Biochemist: The target is an archaeal pyrrolysine–tRNA ligase: MVIEWSPSQKQRLRELGRADEGGMEFETVVERDEAFTKEVAYYQSINRKEIRNIQERRERHLLAKVEENIAEALIADGFLEVRTPTIISGNALVKMGIDHNHPLREQVFWLDGSRCLRPMLAPNLYFLMRHLKRNVRMPLQMFEIGTCYRKESHGSNHLEEFTMLNLVEMASMDDPAVRLRHHIQTVMGAIGLEYELSECESDVYGRTIDVEVNGVEVASAALGPHKLDPAHGITDAWSGVGFGLERLLMVKNAENNIKKVGRSLIYLGGARLDI

The starting design is a 94-residue minibinder: MKLTKDEKNQLLDAIEPVEDKVFVIYFALLSEAEELGSGKISFDFTDEQIEKKMEILKEYGITTSSKEEALKQIKLVNEKANFFVDLTKKIENA

Folding the sequences together gives this model.
């Protein structure tokens, strides 16, 4: 008879960092359980050693380093870094077309009847596109890296607090599609990740561009003019793209557990705490 | 008539709170699929649709006593939204 790890033993070893490369076979349950105890102790020691290595390296969290590298690259290319409120009005979402019937509405973390944690950066960036353009020479180039919030289903491979990068360039003398491709290259180059673009043009929504790595979408882009622009006082052409930074890091590191790259109480730099 | 950049900015700032309120109500009543300023909006709502929109209007401080009154208010919101889109363009081009 073949004896393998139990489902609970497999789960625990995965949590500790053991690759799931198939089961081991044991002749007896006693042998299996003794091997399990040894495997747990082994991976716990690896995790403790890695945490001490992180302490000794005195480096920023990987996500923070990626944020820094992207911000430095964009600033060097002429972008203004902005930091806007994380608490926004529900009316700002309605003006984005996110009304009571929109699927995203159900994912919003409401603080009260009129205010919420932002599920996206776009409403605040539209406000700045309208108002900040008075203070800068055109083109307006700006970006924000910041936390966004969405309720997620149980067991999803998503954090309810995640890090978005949005950039926009408005009123360029060059073709916005050409400028957008340049900006995507700036960001992806700062990460060191090869990518593919898929372009779609729609009479209703204008040009859209998806950034993919090995078939996985890591960013979505749009080109103005957009149908929402009049409600936000925007009359200039623009290019914009949004990236989920945890998704980018998962793809870059071939990681399938977002807590190893993002916010976590149970991992530090991918090393599992003894919990 | 020509306006200075500062005069344009002051006019746009002055109308913004009012137009923002109108645009919010517009999007709440007339889904994001309806293009603002297109003129291609159908007002042939079912009774059930109008009742739902009456509740939305009430949320924004517009109380209506009949479905006919609600439809009038919905049309007025659409007219005001189009007016502000056009007004913004006129100010910017002045």
């Amino acid at each position: 008879m073949v004896i393998e790890w139990s489902p609970s033993q497999k789960q625990r070893l995965r949590e500790l960092g053991r690759a799931d490369e198939g089961g081991m076979e044991f002749e007896t349950v006693v042998e299996r359980d003794e091997a399990f105890t040894k495997e747990v102790a082994y991976y716990q020691s690896i995790n403790r050693k890695e945490i001490r290595n992180i302490q000794e390296r005195r480096e920023r969290h990987l996500l923070a380093k990626v944020e820094e590298n992207i911000a430095e690259a964009l600033i060097a290319d002429g972008f203004l870094e902005v930091r806007t409120p994380t608490i926004i009005s529900g009316n700002a979402l309605v003006k984005m077309g996110i009304d009571h019937n929109h699927p995203l509405r159900e994912q919003v973390f409401w603080l009260d009847g009129s205010r919420c944690l932002r599920p996206m950066l776009a409403p605040n960036l539209y406000f700045l596109m309208r108002h900040l353009k008075r203070n800068v020479r055109m083109p307006l180039q700006m970006f924000e890296i910041g936390t966004c919030y969405r309720k997620e289903s149980h067991g999803s491979n998503h954090l309810e607090e995640f890090t978005m990068l949005n950039l926009v360039e408005m009123a360029s003398m060059d073709d916005p599609a050409v400028r957008l491709r340049h900006h995507i290259q700036t960001v992806m180059g700062a990460i060191g990740l090869e990518y593919e673009l898929s372009e779609c043009e729609s009479d209703v929504y204008g040009r859209t561009i998806d950034v993919e790595v090995n078939g996985v979408e890591v960013a979505s882009a749009a080109l103005g003019p957009h149908k929402l622009d009049p409600a936000h006082g925007i009359t200039d052409a623009w290019s914009g793209v949004g990236f989920g930074l945890e998704r980018l890091l998962m793809v870059k590191n071939a990681e399938n557990n977002i807590k190893k790259v993002g916010r976590s109480l149970i991992y530090l730099g991918g090393a599992r705490l003894d919990i | 008539m020509k306006l200075t950049k500062d005069e344009k900015n002051q006019l746009l700032d002055a109308i913004e709170p009012v137009e923002d309120k109108v645009f919010v109500i517009y999007f709440a009543l007339l889904s994001e699929a309806e293009e603002l300023g297109s003129g291609k909006i159908s007002f042939d709502f079912t009774d059930e649709q109008i009742e739902k929109k009456m509740e939305i209007l009430k949320e924004y401080g517009i109380t209506t006593s009949s479905k006919e009154e609600a439809l009038k208010q919905i049309k007025l919101v659409n007219e005001k939204a189009n007016f502000f889109v056009d007004l913004t363009k006129k100010i910017e081009n002045a």

How does it sit?

Structural biologist: All structures and binding outcomes here are computed, not measured. The binder's first helix does most of the work: Asp13, Glu19 and Asp20 form salt bridges with target Arg134, Arg130 and Lys95, while Phe23, Val24 and Phe27 cover a largely hydrophobic patch around target Val94 and Ala231.

Biochemist: The first round changes the binder's loop residue Gly37, which has no steady contact. Does G37F weaken predicted binding?

Structural biologist: Yes. The ring reaches target Val204 and Tyr205, and its backbone hydrogen-bonds to Lys227, but binder Leu36 leaves target Ala231. Replacing a flexible glycine may unsettle the loop.

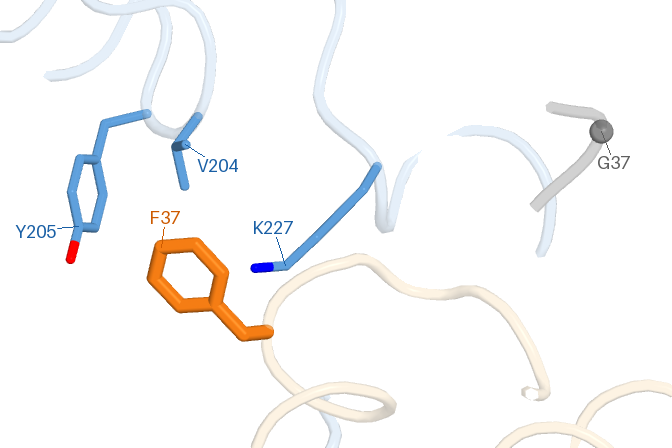
G37F near target Val204, Tyr205 and Lys227, with the old binder overlaid on the new pose (old side chain gray, new orange, target blue). Here and below, any dashes link polar atoms that lie close in one sampled model; the description keeps to bonds found in a majority of the models.

Biochemist: Next come N9E, E32Q and L36S. Asn9 rests against target Arg134; in the loop, Glu32 is free and Leu36 meets target Ala231. Is this variant predicted to bind less well than the incumbent?

Structural biologist: Yes, less well. Glu9 stays against Arg134, Gln32 grazes target Asp99 and Asn101, and Ser36 loses contact. Removing leucine's packing could explain it, though no change is isolated.

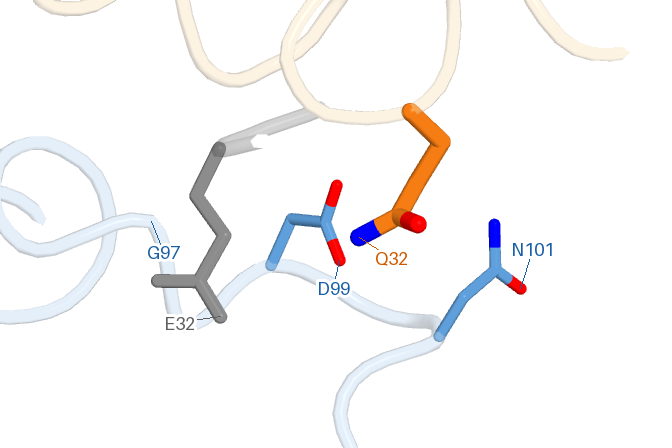
E32Q near target Gly97, Asp99 and Asn101, with the old binder overlaid on the new pose.

Biochemist: Tyr60, in the binder's second helix, hydrogen-bonds to target Asn91. Does Y60W retain, exceed or fall short of the incumbent's predicted binding?

Structural biologist: It falls short. Tryptophan lies against Asn91 without the hydrogen bond, which may matter in this design.

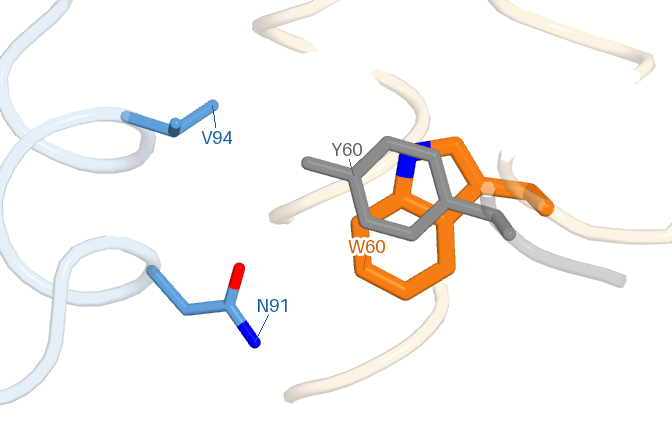
Y60W beside target Asn91 and Val94.

Biochemist: Thr88, in the third helix, has no lasting contact. Is T88Y predicted to be neutral?

Structural biologist: No, beneficial, and it becomes the incumbent. Tyrosine packs against target Arg130, Gly233 and Thr235, hydrogen-bonding to Lys133 and the Gly233 backbone. It apparently spans a gap too wide for threonine.

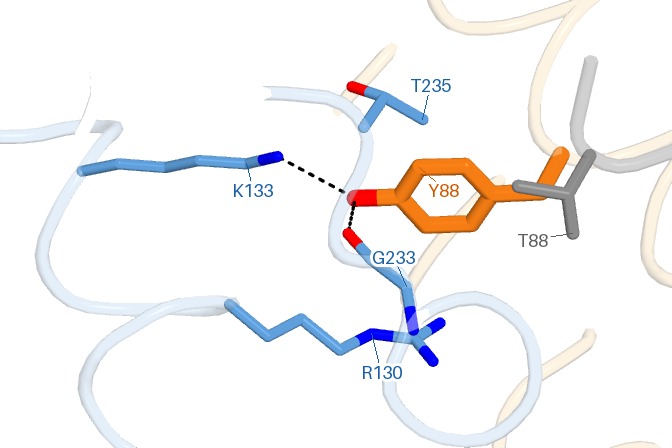
T88Y among target Arg130, Lys133, Gly233 and Thr235.

Biochemist: Phe27 covers target Val94, Lys95, Leu228 and Ala231. Gly37's backbone now bonds to target Lys227, which neighboring Ser38 brushes. How do F27M, G37F and S38Q affect the computed favorability of binding?

Structural biologist: It goes up, and all three carry forward. Met27 keeps Val94 and Lys95, Phe37 settles on target Pro230 and Ala231, and Gln38 is free. Perhaps the smaller methionine makes room for a ring that hurt on its own earlier, but the credit can't be divided.

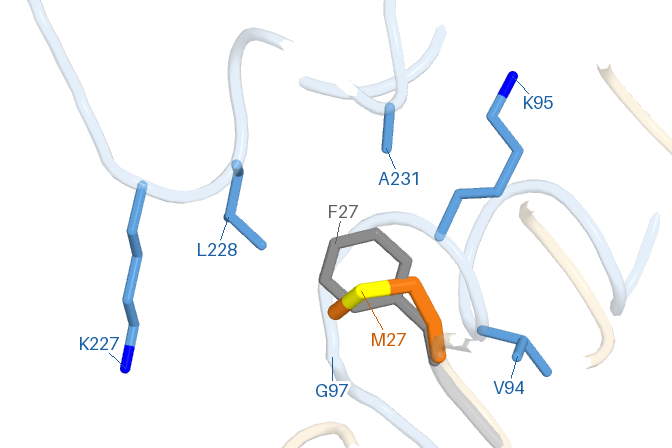
F27M beside target Val94, Lys95, Leu228 and Ala231.

Biochemist: Asn9 hydrogen-bonds to target Arg134, Met27 touches Val94 and Lys95, and Glu59, in the second helix, grazes His100. Predicted verdict on N9F, M27W and E59N?

Structural biologist: Strongly detrimental. Phe9 packs without the hydrogen bond, and Asn59 is free. Trp27 keeps Val94 but trades Lys95 for target Gly97, Lys227 and Leu228, while binder Leu36 loses Lys227. Crowding and the lost bond are both plausible causes.

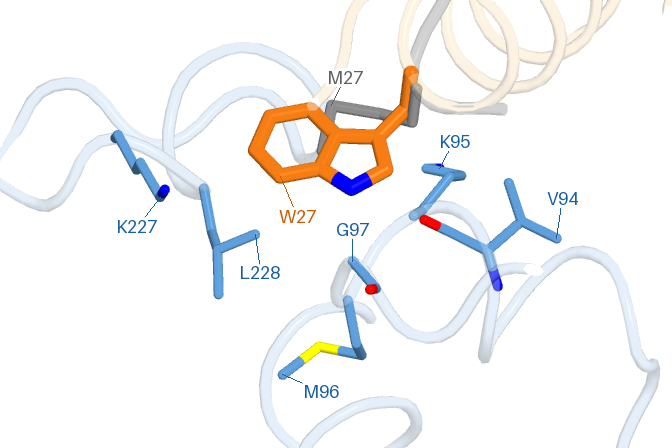
M27W among target Val94, Lys95, Gly97, Lys227 and Leu228.

Biochemist: Does E59N alone, at that faint His100 contact, make a weaker binder in the model?

Structural biologist: Not weaker, about equivalent, so the incumbent stays. The contact disappears at little cost, pointing to N9F, M27W or both for the previous drop.

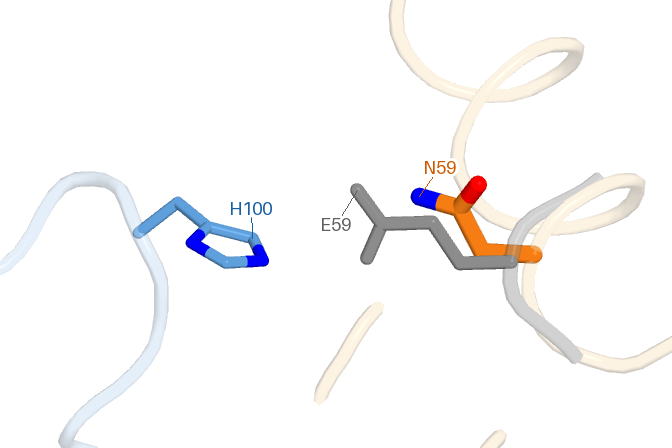
E59N near target His100.

Biochemist: With the same glutamate changed to glutamine, is E59Q expected to bind less well?

Structural biologist: No, about as well, and it isn't kept. Gln59 also misses His100, so the charge here seems dispensable.

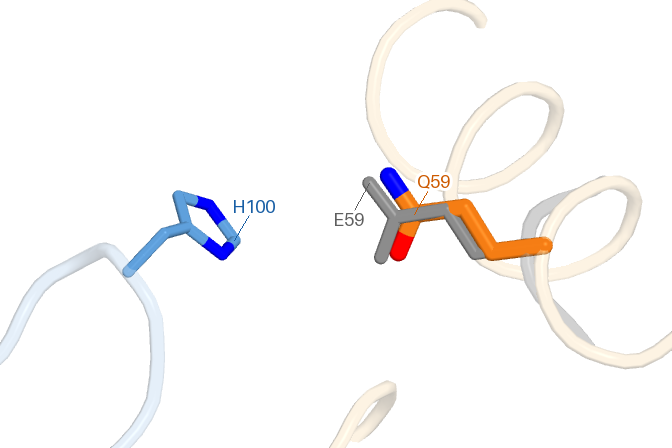
E59Q near target His100.

Biochemist: Asp20 forms a salt bridge with target Lys95. Where does D20E stand against the incumbent's predicted binding?

Structural biologist: It roughly retains it, without displacing the incumbent. Glutamate keeps the bridge and adds packing against Lys95, suggesting that either acid serves.

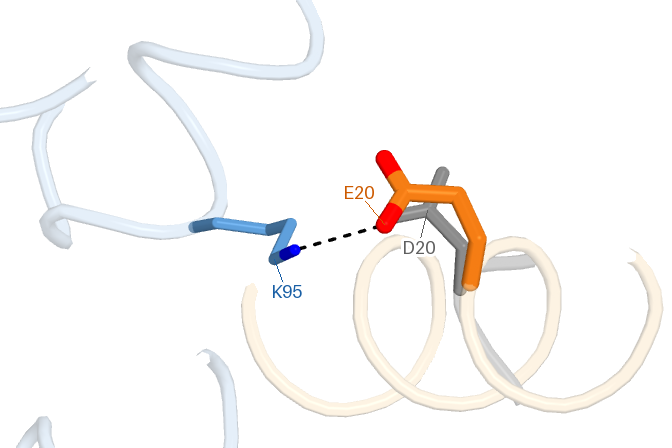
D20E beside target Lys95.

Biochemist: Tyr60 still hydrogen-bonds to target Asn91. Is Y60W neutral in the prediction for this incumbent?

Structural biologist: Yes, essentially neutral, and Tyr60 stays. Tryptophan only skims Asn91. The bond may matter less with more contacts elsewhere, but the structures don't settle why the two outcomes differ.

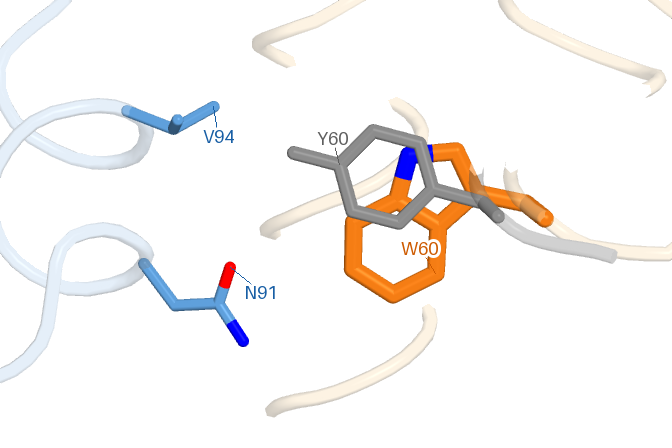
Y60W near target Asn91 and Val94.

Biochemist: Ala28, in the first helix, lightly touches target Val94 and Asp99. What does A28Y do to the computed favorability of binding?

Structural biologist: It goes down, although tyrosine packs against target Val94, Asp99 and His100 and hydrogen-bonds to Arg105. Binder Met27 loses target Lys95, so the bulk may disturb the helix's seating.

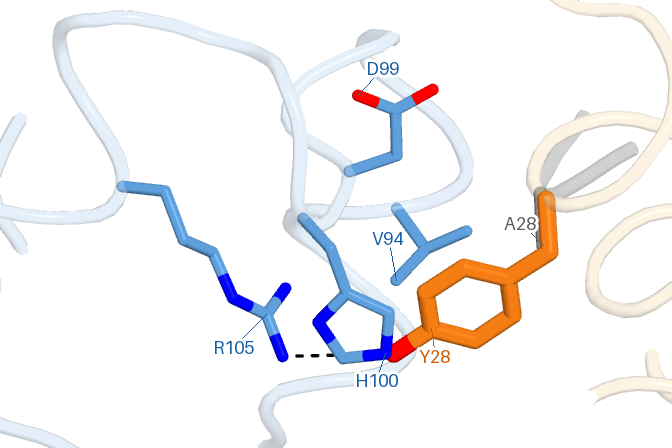
A28Y among target Val94, Asp99, His100 and Arg105.

Biochemist: Along that helix, Asn9 bonds to target Arg134, Leu12 brushes Arg130 and Arg134, and Glu19 pairs with Arg130. Predicted verdict on N9T, L12E and E19K?

Structural biologist: Heavily detrimental. Glu12 bridges both arginines, but Thr9 loses the hydrogen bond, Lys19 puts positive charge beside Arg130, and binder Glu16 loses its bond to target His131. I suspect the charge reversal, though it isn't tested alone.

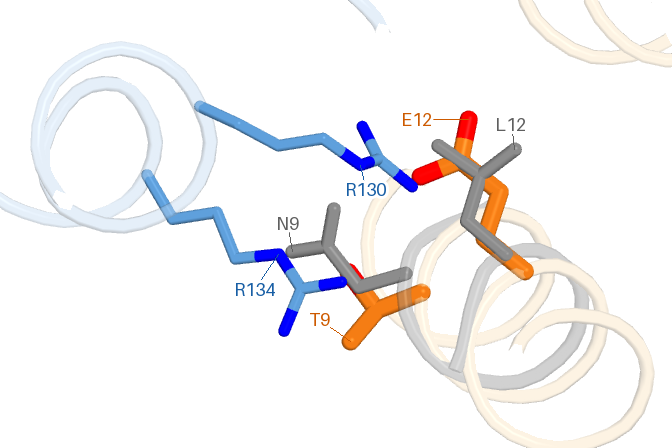
L12E and N9T beside target Arg130 and Arg134.

Biochemist: Leu36 leans on target Lys227, Tyr60 bonds to Asn91, and Tyr88 covers Arg130, Gly233 and Thr235. Do L36A, Y60K and Y88A weaken predicted binding?

Structural biologist: Yes, greatly. Neither alanine holds a contact, and Lys60 hardly reaches Asn91. Stripping three contact points together probably explains it, with each share unknown.

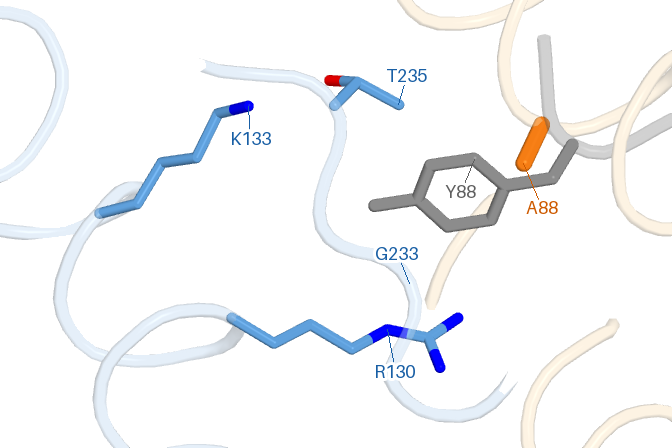
Y88A near target Arg130, Lys133, Gly233 and Thr235.

Biochemist: Phe23, in the first helix, sits on target Pro230 and Ala231. Is F23V predicted to bind less well?

Structural biologist: No, better, and it is the new incumbent. Valine touches target Lys95 and Ala231, while binder Leu12, Glu16 and Met27 gain packing on target Arg134, His131 and Ala231, respectively. The smaller side chain may let the helix settle more snugly, even though binder Asn9 loses its hydrogen bond and Tyr88 its bond to target Gly233.

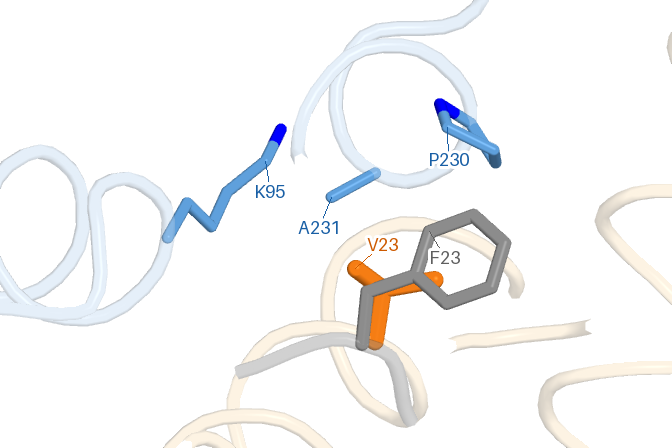
F23V beside target Lys95, Pro230 and Ala231.

Biochemist: Glu32 bonds to target Asn101 near the like-charged Asp99, Glu59 grazes His100, and Tyr88 now packs against and bonds to Arg130. Do E32T, E59L and Y88D retain, exceed or fall short of the incumbent's predicted binding?

Structural biologist: They roughly retain it and aren't adopted. Thr32 skims Asp99, Leu59 packs against His100, and Asp88 only brushes target Arg130 and Gly233. Less repulsion, new packing or an acid near arginine could offset losing the ring.

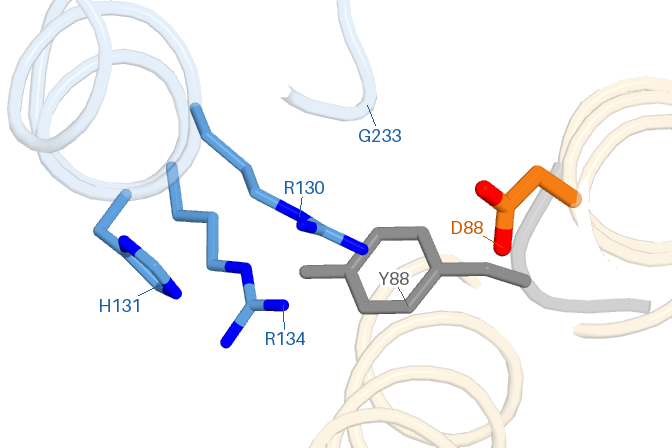
Y88D near target Arg130, His131, Arg134 and Gly233.

Biochemist: And Y88K alone, replacing that same tyrosine on target Arg130: is it predicted to be neutral?

Structural biologist: No, detrimental. Lysine bonds to the target's Gly233 backbone but sits near Arg130 and Lys133, where repulsion probably outweighs that gain.

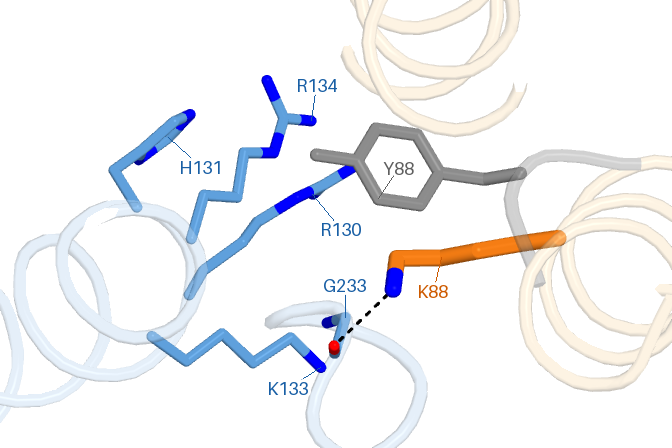
Y88K among target Arg130, His131, Lys133, Arg134 and Gly233.

Biochemist: Which design comes out best overall?

Structural biologist: The one carrying F23V, F27M, G37F, S38Q and T88Y. It is predicted to bind far better than the start, with a confidently modelled interface: MKLTKDEKNQLLDAIEPVEDKVVVIYMALLSEAEELFQGKISFDFTDEQIEKKMEILKEYGITTSSKEEALKQIKLVNEKANFFVDLYKKIENA

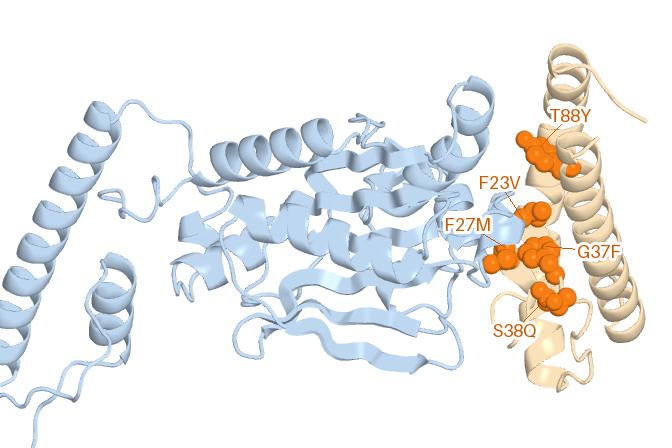
The final complex, with the target pale blue, the binder pale orange and the changed side chains as orange spheres.

Biochemist: So what does this target want from a binder?

Structural biologist: The predictions favor acidic partners for its positive side chains: binder Asp13 for target Arg134, Glu19 for Arg130, Glu92 for Lys133, and either acid at 20 for Lys95. Over the target's Val94 and Ala231 patch, they favor modest hydrophobic residues, namely binder Val23, Val24 and Met27. Alongside those, the binder's loop places Phe37 on target Pro230 and Ala231, and Leu36 on Lys227. Tyrosine at binder position 88 supplies both packing and hydrogen bonding at target Arg130, while position 59 appears tolerant.

They disfavor lysine at 88, tyrosine at 28 and Phe37 without its accompanying changes. On the weaker evidence of combined changes, they also disfavor lysine at 19, tryptophan at 27 and shortening Leu36. Here, predicted binding seems to depend more on fit and matching charge than on simply adding contacts.